Antibody Fv variants against a bacterial YCII-related domain-containing protein

Target sequence: MMHAITLTYLRSEEEISAHLEAHKQWLMRGIKEGKILFAGPVDNHAGGFILMRGNDKPLIHAFLQEDPFIEHNIAEAVLLSFEPLLCAQGVPVAWADKAKFI

Starting Fv: VH: QVQLVQSGAEVKKPGASVKVSCKASGYTFTGYLINWVRQAPRQGLEWMGMINPKNGNTRYAQKFKDRVTMTRDTSTSTVYMELSSLRSEDTAVYYCARRDWIIDPGIYTDYWGQGTLVTVSS VL: DIVMTQTPLSLSVTPGQPASISCRSSESLLRGIGINRLYWYLHKPGQPPQLLIYLASNRYSGVPDRFSGSGSGTDFTLKISRVEAEDVGVYYCMQSLRLPFTFGGGTKVEIK

The two are predicted to dock like this:
Amino acid sequence: MMHAITLTYLRSEEEISAHLEAHKQWLMRGIKEGKILFAGPVDNHAGGFILMRGNDKPLIHAFLQEDPFIEHNIAEAVLLSFEPLLCAQGVPVAWADKAKFI
Amino acid sequence: QVQLVQSGAEVKKPGASVKVSCKASGYTFTGYLINWVRQAPRQGLEWMGMINPKNGNTRYAQKFKDRVTMTRDTSTSTVYMELSSLRSEDTAVYYCARRDWIIDPGIYTDYWGQGTLVTVSS
Amino acid sequence: DIVMTQTPLSLSVTPGQPASISCRSSESLLRGIGINRLYWYLHKPGQPPQLLIYLASNRYSGVPDRFSGSGSGTDFTLKISRVEAEDVGVYYCMQSLRLPFTFGGGTKVEIK
């Protein structure tokens, strides 16, 4: 199962900057643990996008709660969960184990 | 089972202060934001600010920034909103409301206190 | 601050007839991939505000399916397919894109 997460930054650039390094460390931990697949800025840096994988939504929510941007009210997250059913060749099978590879 | 119970109605004179409480139960108090919203008679809803009960961080609307203080007591699961230098236009019903910072459409929730009438009269 | 403009200011509706309320924001509320930071509330006298619609089109738990939200960017609509007596009150849109969160001026719905 995949989770598309949109972060909208509600606070000033100064407050975002104050927590940015801690947020990046959280991202790198999620990537190293295989939870986060992609992350990047959106909305001309007024937001962020994170693609995660995992089959246990409570664990996804718990991990998001550890994001310094969530913890310090820098951002609000919107979560969209889906099961990949179609997948391009070259994607690791573990990411889309129920998908048809095209 | 989630409840936000506010303190009772208050009557104040201009120049005084008021402190409204909002006691939370039925959920993990530090896991959600608390907003304060008011409605003056025959007027619309107005957002005043918010507090994160986990760390006490606050954000206030500019209109109220110099007169409002929001605090919490984690031992009693209670949030407070104090408004100082009261004027007659501060007569309103004051609401506390819980807010998620992780919006999952399948489990999103919205809870409000019952409201507290504050009357400012000379 | 983001300005939210509602029309009409009031509606008088025969029971069972549809109602439509418009909300316009001073800037786009669209963020990320298709997320509009727009909420609809119903406020009845003597009660706290009740959430109807979140993120422009998601019906809140327990809200009847006669309520629907639509729109994107700056223009949003709340529709009630068949107005009932319990739907009387003042409807507000709210943006959650940027602090301070701001409400529309309200639309009063009455039964004719």

The site on this YCII-related protein combined a helical face (His61, Leu64, Gln65, Ile70 to His72), strands (Thr6, Thr8, Val42, Phe49, Glu76 to Leu80) and nearby loops. In the starting design, the heavy-chain CDR-H3 loop paired its backbone with that of target Ala77 and Leu79. CDR-H2 met target Glu71, and the light-chain CDR-L1 reached across the strands to target Asp43.

Numbering is sequential along each chain and follows no antibody scheme. All structures and outcomes here were computed, not measured.

1. The heavy-chain change I102V shortened a CDR-H3 side chain that rested against target His61, Leu64, Gln65 and Ile70. Predicted binding was far weaker than for the starting design, which remained the running best. No reliable model of the complex emerged. Valine is only one carbon smaller, so this spot against the helix may need to be filled closely.

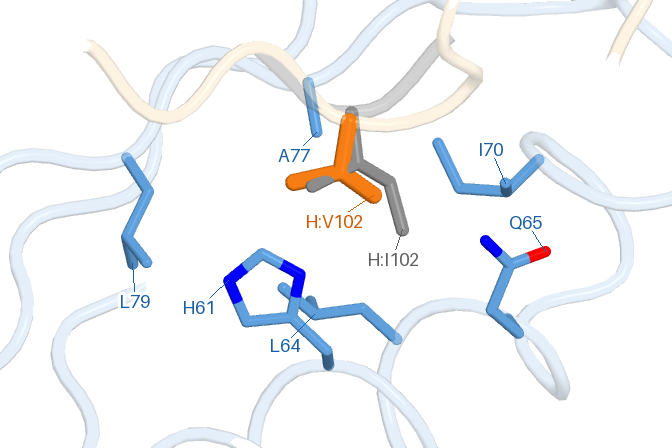
Heavy-chain I102V near target His61, Leu64, Gln65 and Ile70, with the old side chain in gray, the new one in orange and target residues in blue. In every panel, a dashed line is a polar contact in that particular model; the description keeps to bonds found in a majority of the models.

2. This variant combined heavy-chain P105E + light-chain G32H. The proline had grazed target Leu79, and the glycine backbone had hydrogen-bonded to target Asp43. The calculation strongly disfavored the pair and could not place the Fv with confidence. Histidine may have crowded CDR-L1, or losing proline may have loosened CDR-H3, but the effects could not be separated.

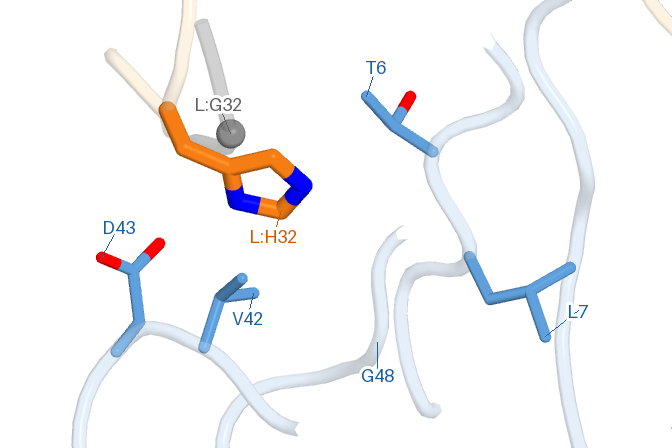
Light-chain G32H near target Thr6, Val42 and Asp43.

3. Heavy-chain W101K+I103W altered the residues that paired with the target backbone at Ala77 and Leu79. The tryptophan had also covered target Ile70, Asn73 and Glu76, and the isoleucine had leaned on Val78. Predicted binding was much weaker, with no dependable pose to inspect. A bulky ring or a new charge beside the paired backbones could have disrupted them.

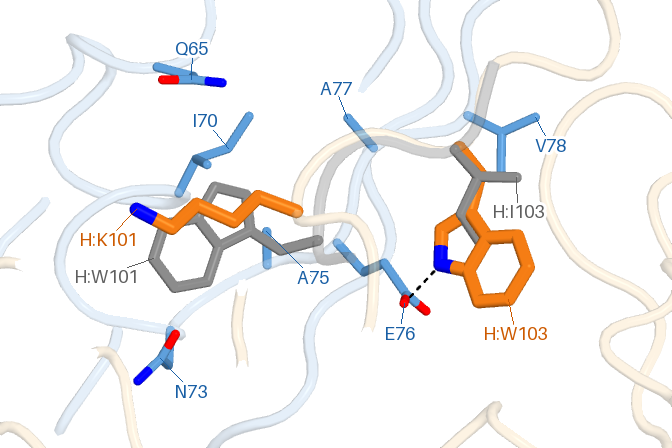
Heavy-chain W101K+I103W near target Ile70, Asn73, Glu76, Ala77 and Val78.

4. Heavy-chain L33Q replaced a CDR-H1 leucine that only brushed target Asn73. Predicted binding was essentially unchanged, and the change was not kept. Glutamine hydrogen-bonded to target Asn73 and the Ile70 backbone, while light-chain Gly32 lost its bond to target Asp43. The gains may have merely offset that loss and the cost of taking an amide out of water.

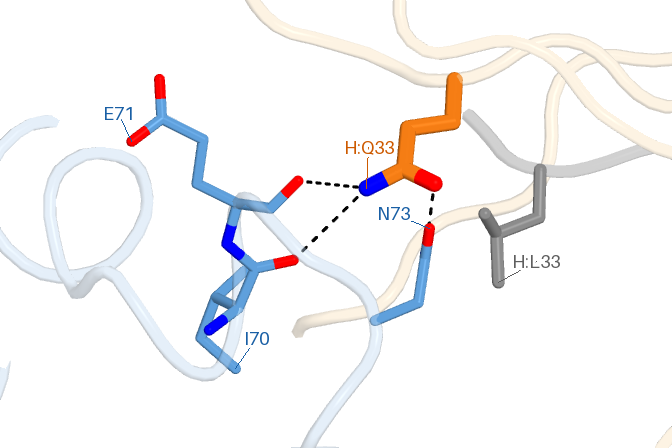
Heavy-chain L33Q near target Ile70, Glu71 and Asn73.

5. Light-chain G32A+I33L changed neighbors in CDR-L1. The glycine had bonded to target Asp43 through its backbone, and the isoleucine had scarcely reached target Thr6 and Phe49. The calculation favored this variant, which became the running best. Alanine kept the bond and added contact with target Val42, while leucine settled against Thr6 and Phe49. Closer nonpolar packing probably outweighed the contacts that light-chain Arg37 lost with target Thr8.

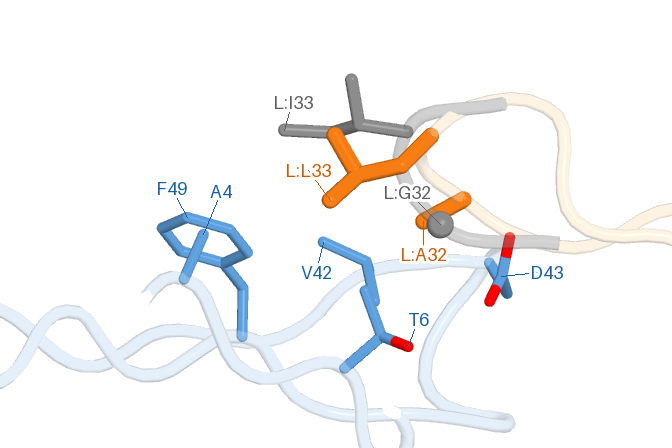
Light-chain G32A+I33L near target Thr6, Val42, Asp43 and Phe49.

6. Heavy-chain N57G+I103L replaced an asparagine hydrogen-bonded to target His72 and an isoleucine lying against target Glu76 and Val78. Predicted binding was weaker, so the running best stood. Glycine made no lasting contact. Leucine preserved the backbone pairing and the Val78 contact but no longer packed against Glu76. Either loss could have been responsible.

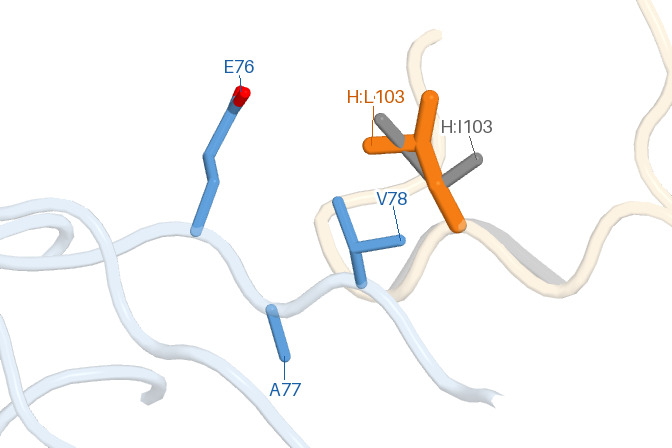
Heavy-chain I103L near target Glu76, Ala77 and Val78.

7. Heavy-chain R59Y + light-chain R31N exchanged two arginines. The first had bonded to the target His72 backbone and lain against the like-charged target Arg11; the second had rested on target Asp43. The variant was heavily disfavored by the calculation. Tyrosine stayed against Arg11 without the His72 bond, asparagine bonded to target Thr8, and light-chain Ala32 lost its bond to Asp43. Any relief of charge repulsion apparently counted for less than these losses.

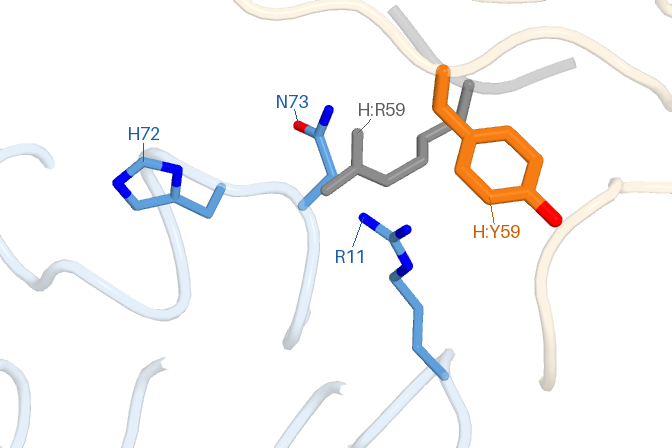
Heavy-chain R59Y near target Arg11, His72 and Asn73.

8. Light-chain R37L replaced an arginine that touched target Glu76 and formed a salt bridge with it. Predicted binding came out weaker than for the running best. Leucine lay against target Thr8, and light-chain Ser96 picked up a hydrogen bond to Glu76. In this setting, those contacts seemed not to repay the lost charge pair.

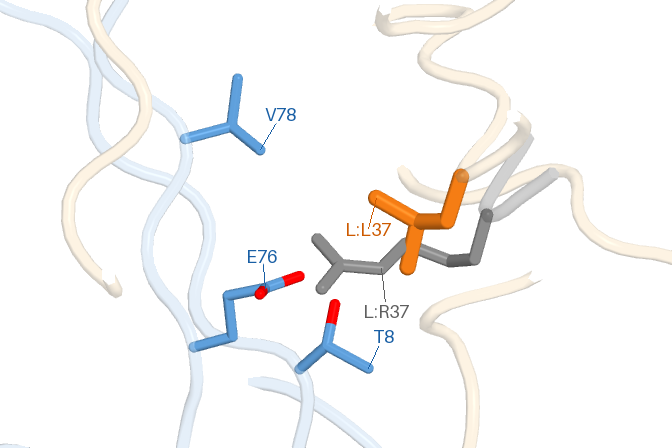
Light-chain R37L near target Thr8, Glu76 and Val78.

9. This variant combined heavy-chain W101P+D104T + light-chain R37L. The tryptophan had covered target Leu10, Asn73, Ala75 and Glu76. The aspartate had salt-bridged to target Lys57, bonded to His61 and touched Leu79, and the arginine had paired with target Glu76. Predicted binding was stronger, and all three changes entered the running best. Proline met target Ile70 and Glu76 and kept the backbone bond to Ala77, while threonine touched Leu79 and leucine touched Thr8. Heavy-chain Asp100 took over bonding to target His61, and heavy-chain Lys54 gained a salt bridge to target Glu71. Proline may have stiffened CDR-H3 in a suitable shape. Since R37L alone had been disfavored, the heavy-chain changes probably supplied or enabled the gain, though neither was isolated.

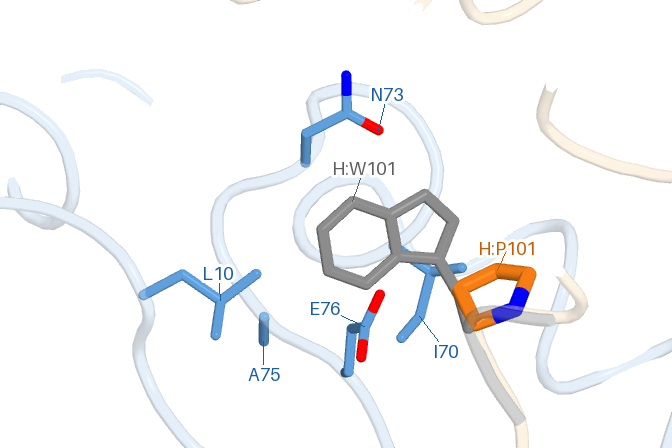
Heavy-chain W101P near target Leu10, Ile70, Asn73, Ala75 and Glu76.

10. Next came heavy-chain P101A+T104N + light-chain L33T. On the target, the proline had contacted Ile70 and Glu76, the threonine Leu79, and the leucine Thr6, Phe49 and Leu80. The calculation disfavored the set by a wide margin. Alanine held only the backbone bond to target Ala77, asparagine still touched Leu79, and the new light-chain threonine retained only Phe49. Neighboring CDR-L1 residues let go of target Asp43 and Thr6. Thinner nonpolar packing in both loops was a plausible cause.

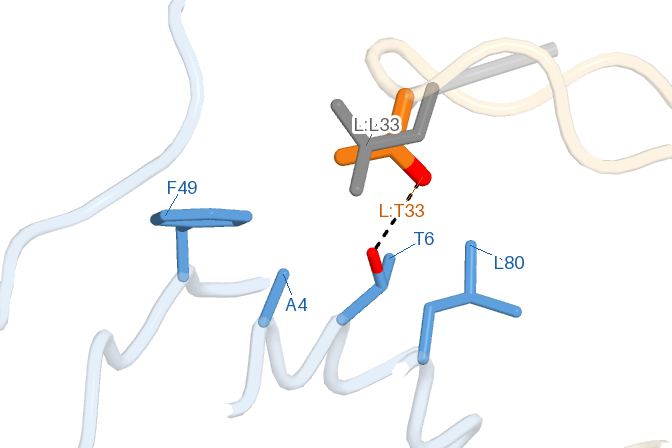
Light-chain L33T near target Ala4, Thr6, Phe49 and Leu80.

11. Heavy-chain N57V replaced an asparagine that by then only skimmed target Glu71, His72 and Asn73. Predicted binding strengthened, making this the running best. Valine packed against His72 with no other contacts changing. A compact nonpolar side chain probably suited the histidine ring better than a loosely engaged amide.

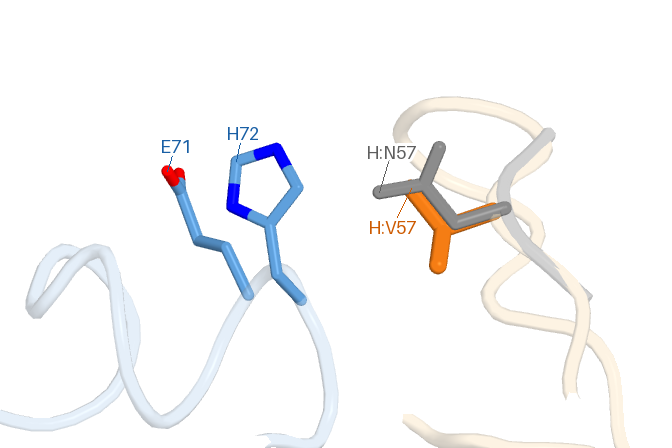
Heavy-chain N57V near target Glu71 and His72.

12. Light-chain A32G restored glycine where alanine had touched target Val42 and bonded through its backbone to Asp43. Predicted binding was far weaker, and alanine was retained. The Fv shifted, leaving glycine in only faint contact with target Thr6. Light-chain Arg31 left Asp43, and heavy-chain Arg99 and Pro101 stopped packing against target Glu76. The methyl group likely both filled space and restrained the loop.

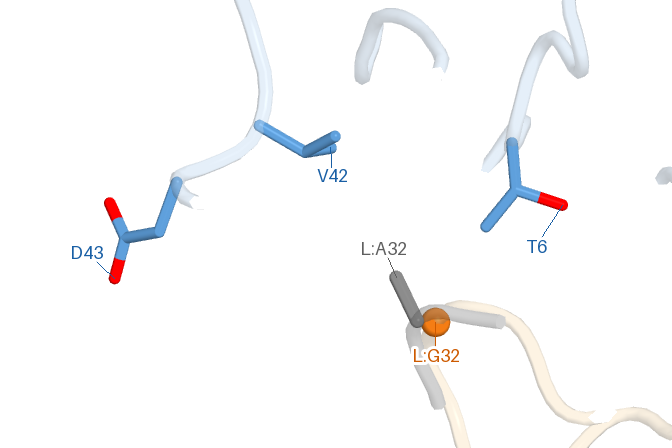
Light-chain A32G near target Thr6, Val42 and Asp43.

13. Heavy-chain T58A+I107S changed residues in CDR-H2 and CDR-H3 that had no persistent target contact. The calculation showed no clear preference, and the running best stayed. Neither new residue engaged the target, which probably explained the tolerance. Heavy-chain Pro105 gained contact with target Val78 as light-chain Leu33 lost target Leu80.

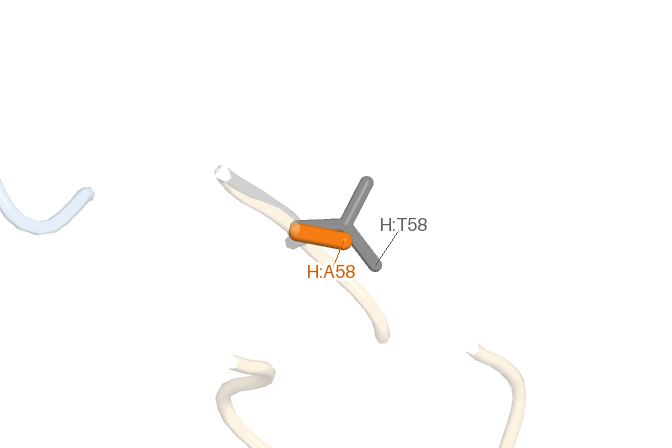
Heavy-chain T58A, with no target residue close enough to be drawn.

14. Heavy-chain R99I replaced a CDR-H3 arginine that lay against target Glu76 in a salt bridge. The change was strongly disfavored by the calculation, and no trustworthy pose resulted. With light-chain Arg37 already gone, the glutamate may have been left in the interface without a compensating charge.

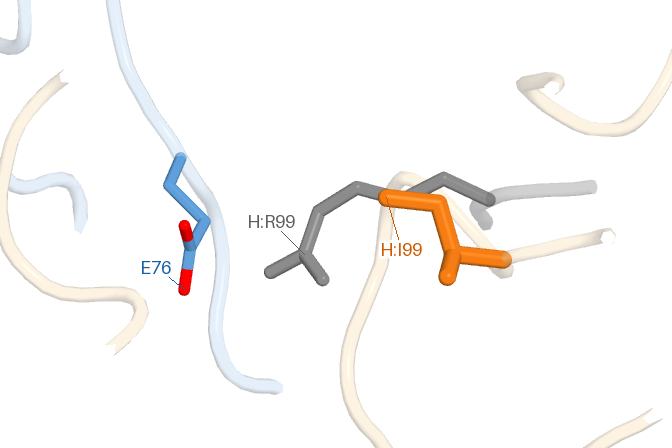
Heavy-chain R99I near target Glu76.

15. This variant combined heavy-chain R59H + light-chain R31Y+F101M. The heavy-chain arginine had bonded to the target His72 backbone and touched Asn73; the light-chain arginine and phenylalanine had rested on target Asp43 and Leu10, respectively. Predicted binding was much weaker, and nothing was carried forward. Histidine bonded to target Arg11, tyrosine lay along target Thr6 to Thr8, and methionine lost Leu10. Heavy-chain Val57 also came away from His72. The new contacts apparently did not make up for the old, though no single change could be blamed.

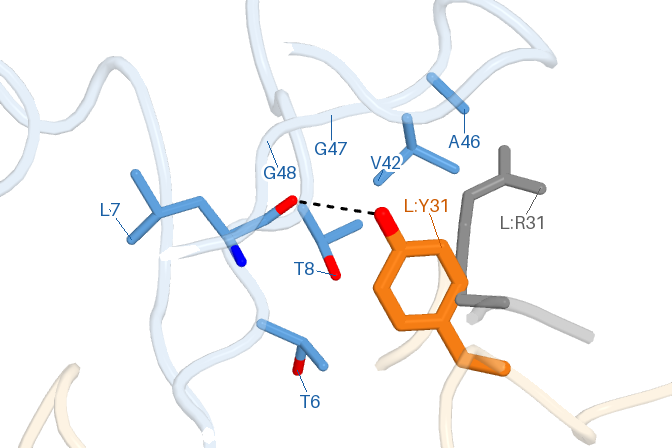
Light-chain R31Y near target Thr6, Leu7, Thr8 and Val42.

The best design overall was variant 11, carrying heavy-chain N57V+W101P+D104T and light-chain G32A+I33L+R37L. Its predicted binding was far stronger than that of the starting design, and its interface was modelled with confidence.

Final Fv: VH: QVQLVQSGAEVKKPGASVKVSCKASGYTFTGYLINWVRQAPRQGLEWMGMINPKNGVTRYAQKFKDRVTMTRDTSTSTVYMELSSLRSEDTAVYYCARRDPIITPGIYTDYWGQGTLVTVSS VL: DIVMTQTPLSLSVTPGQPASISCRSSESLLRALGINLLYWYLHKPGQPPQLLIYLASNRYSGVPDRFSGSGSGTDFTLKISRVEAEDVGVYYCMQSLRLPFTFGGGTKVEIK

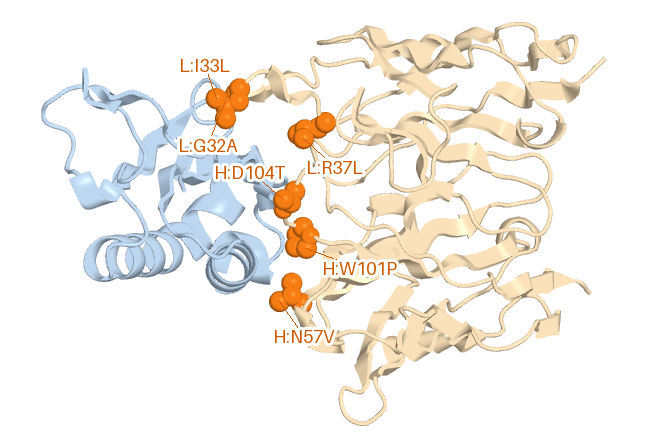
The final complex, with the target in pale blue, the Fv in pale orange and side chains that differ from the start as orange spheres.

Against this target, the predictions favored a CDR-H3 backbone paired with target Ala77 and Leu79, with heavy-chain Ile102 filling the space against the helix and heavy-chain Arg99 countering target Glu76. Heavy-chain Pro101 and Thr104 and light-chain Leu37 were favored as a group. Around that core, the calculation preferred modest nonpolar side chains: light-chain Ala32 on target Val42, light-chain Leu33 on target Thr6 and Phe49, and heavy-chain Val57 on target His72.

The clearest things to avoid were shortening heavy-chain Ile102, replacing heavy-chain Arg99 with a nonpolar residue, returning light-chain Ala32 to glycine, and making light-chain R37L alone. Variants replacing heavy-chain Arg59 or Ile103, or light-chain Arg31 or Phe101, were also disfavored, although those changes were tested only in combinations.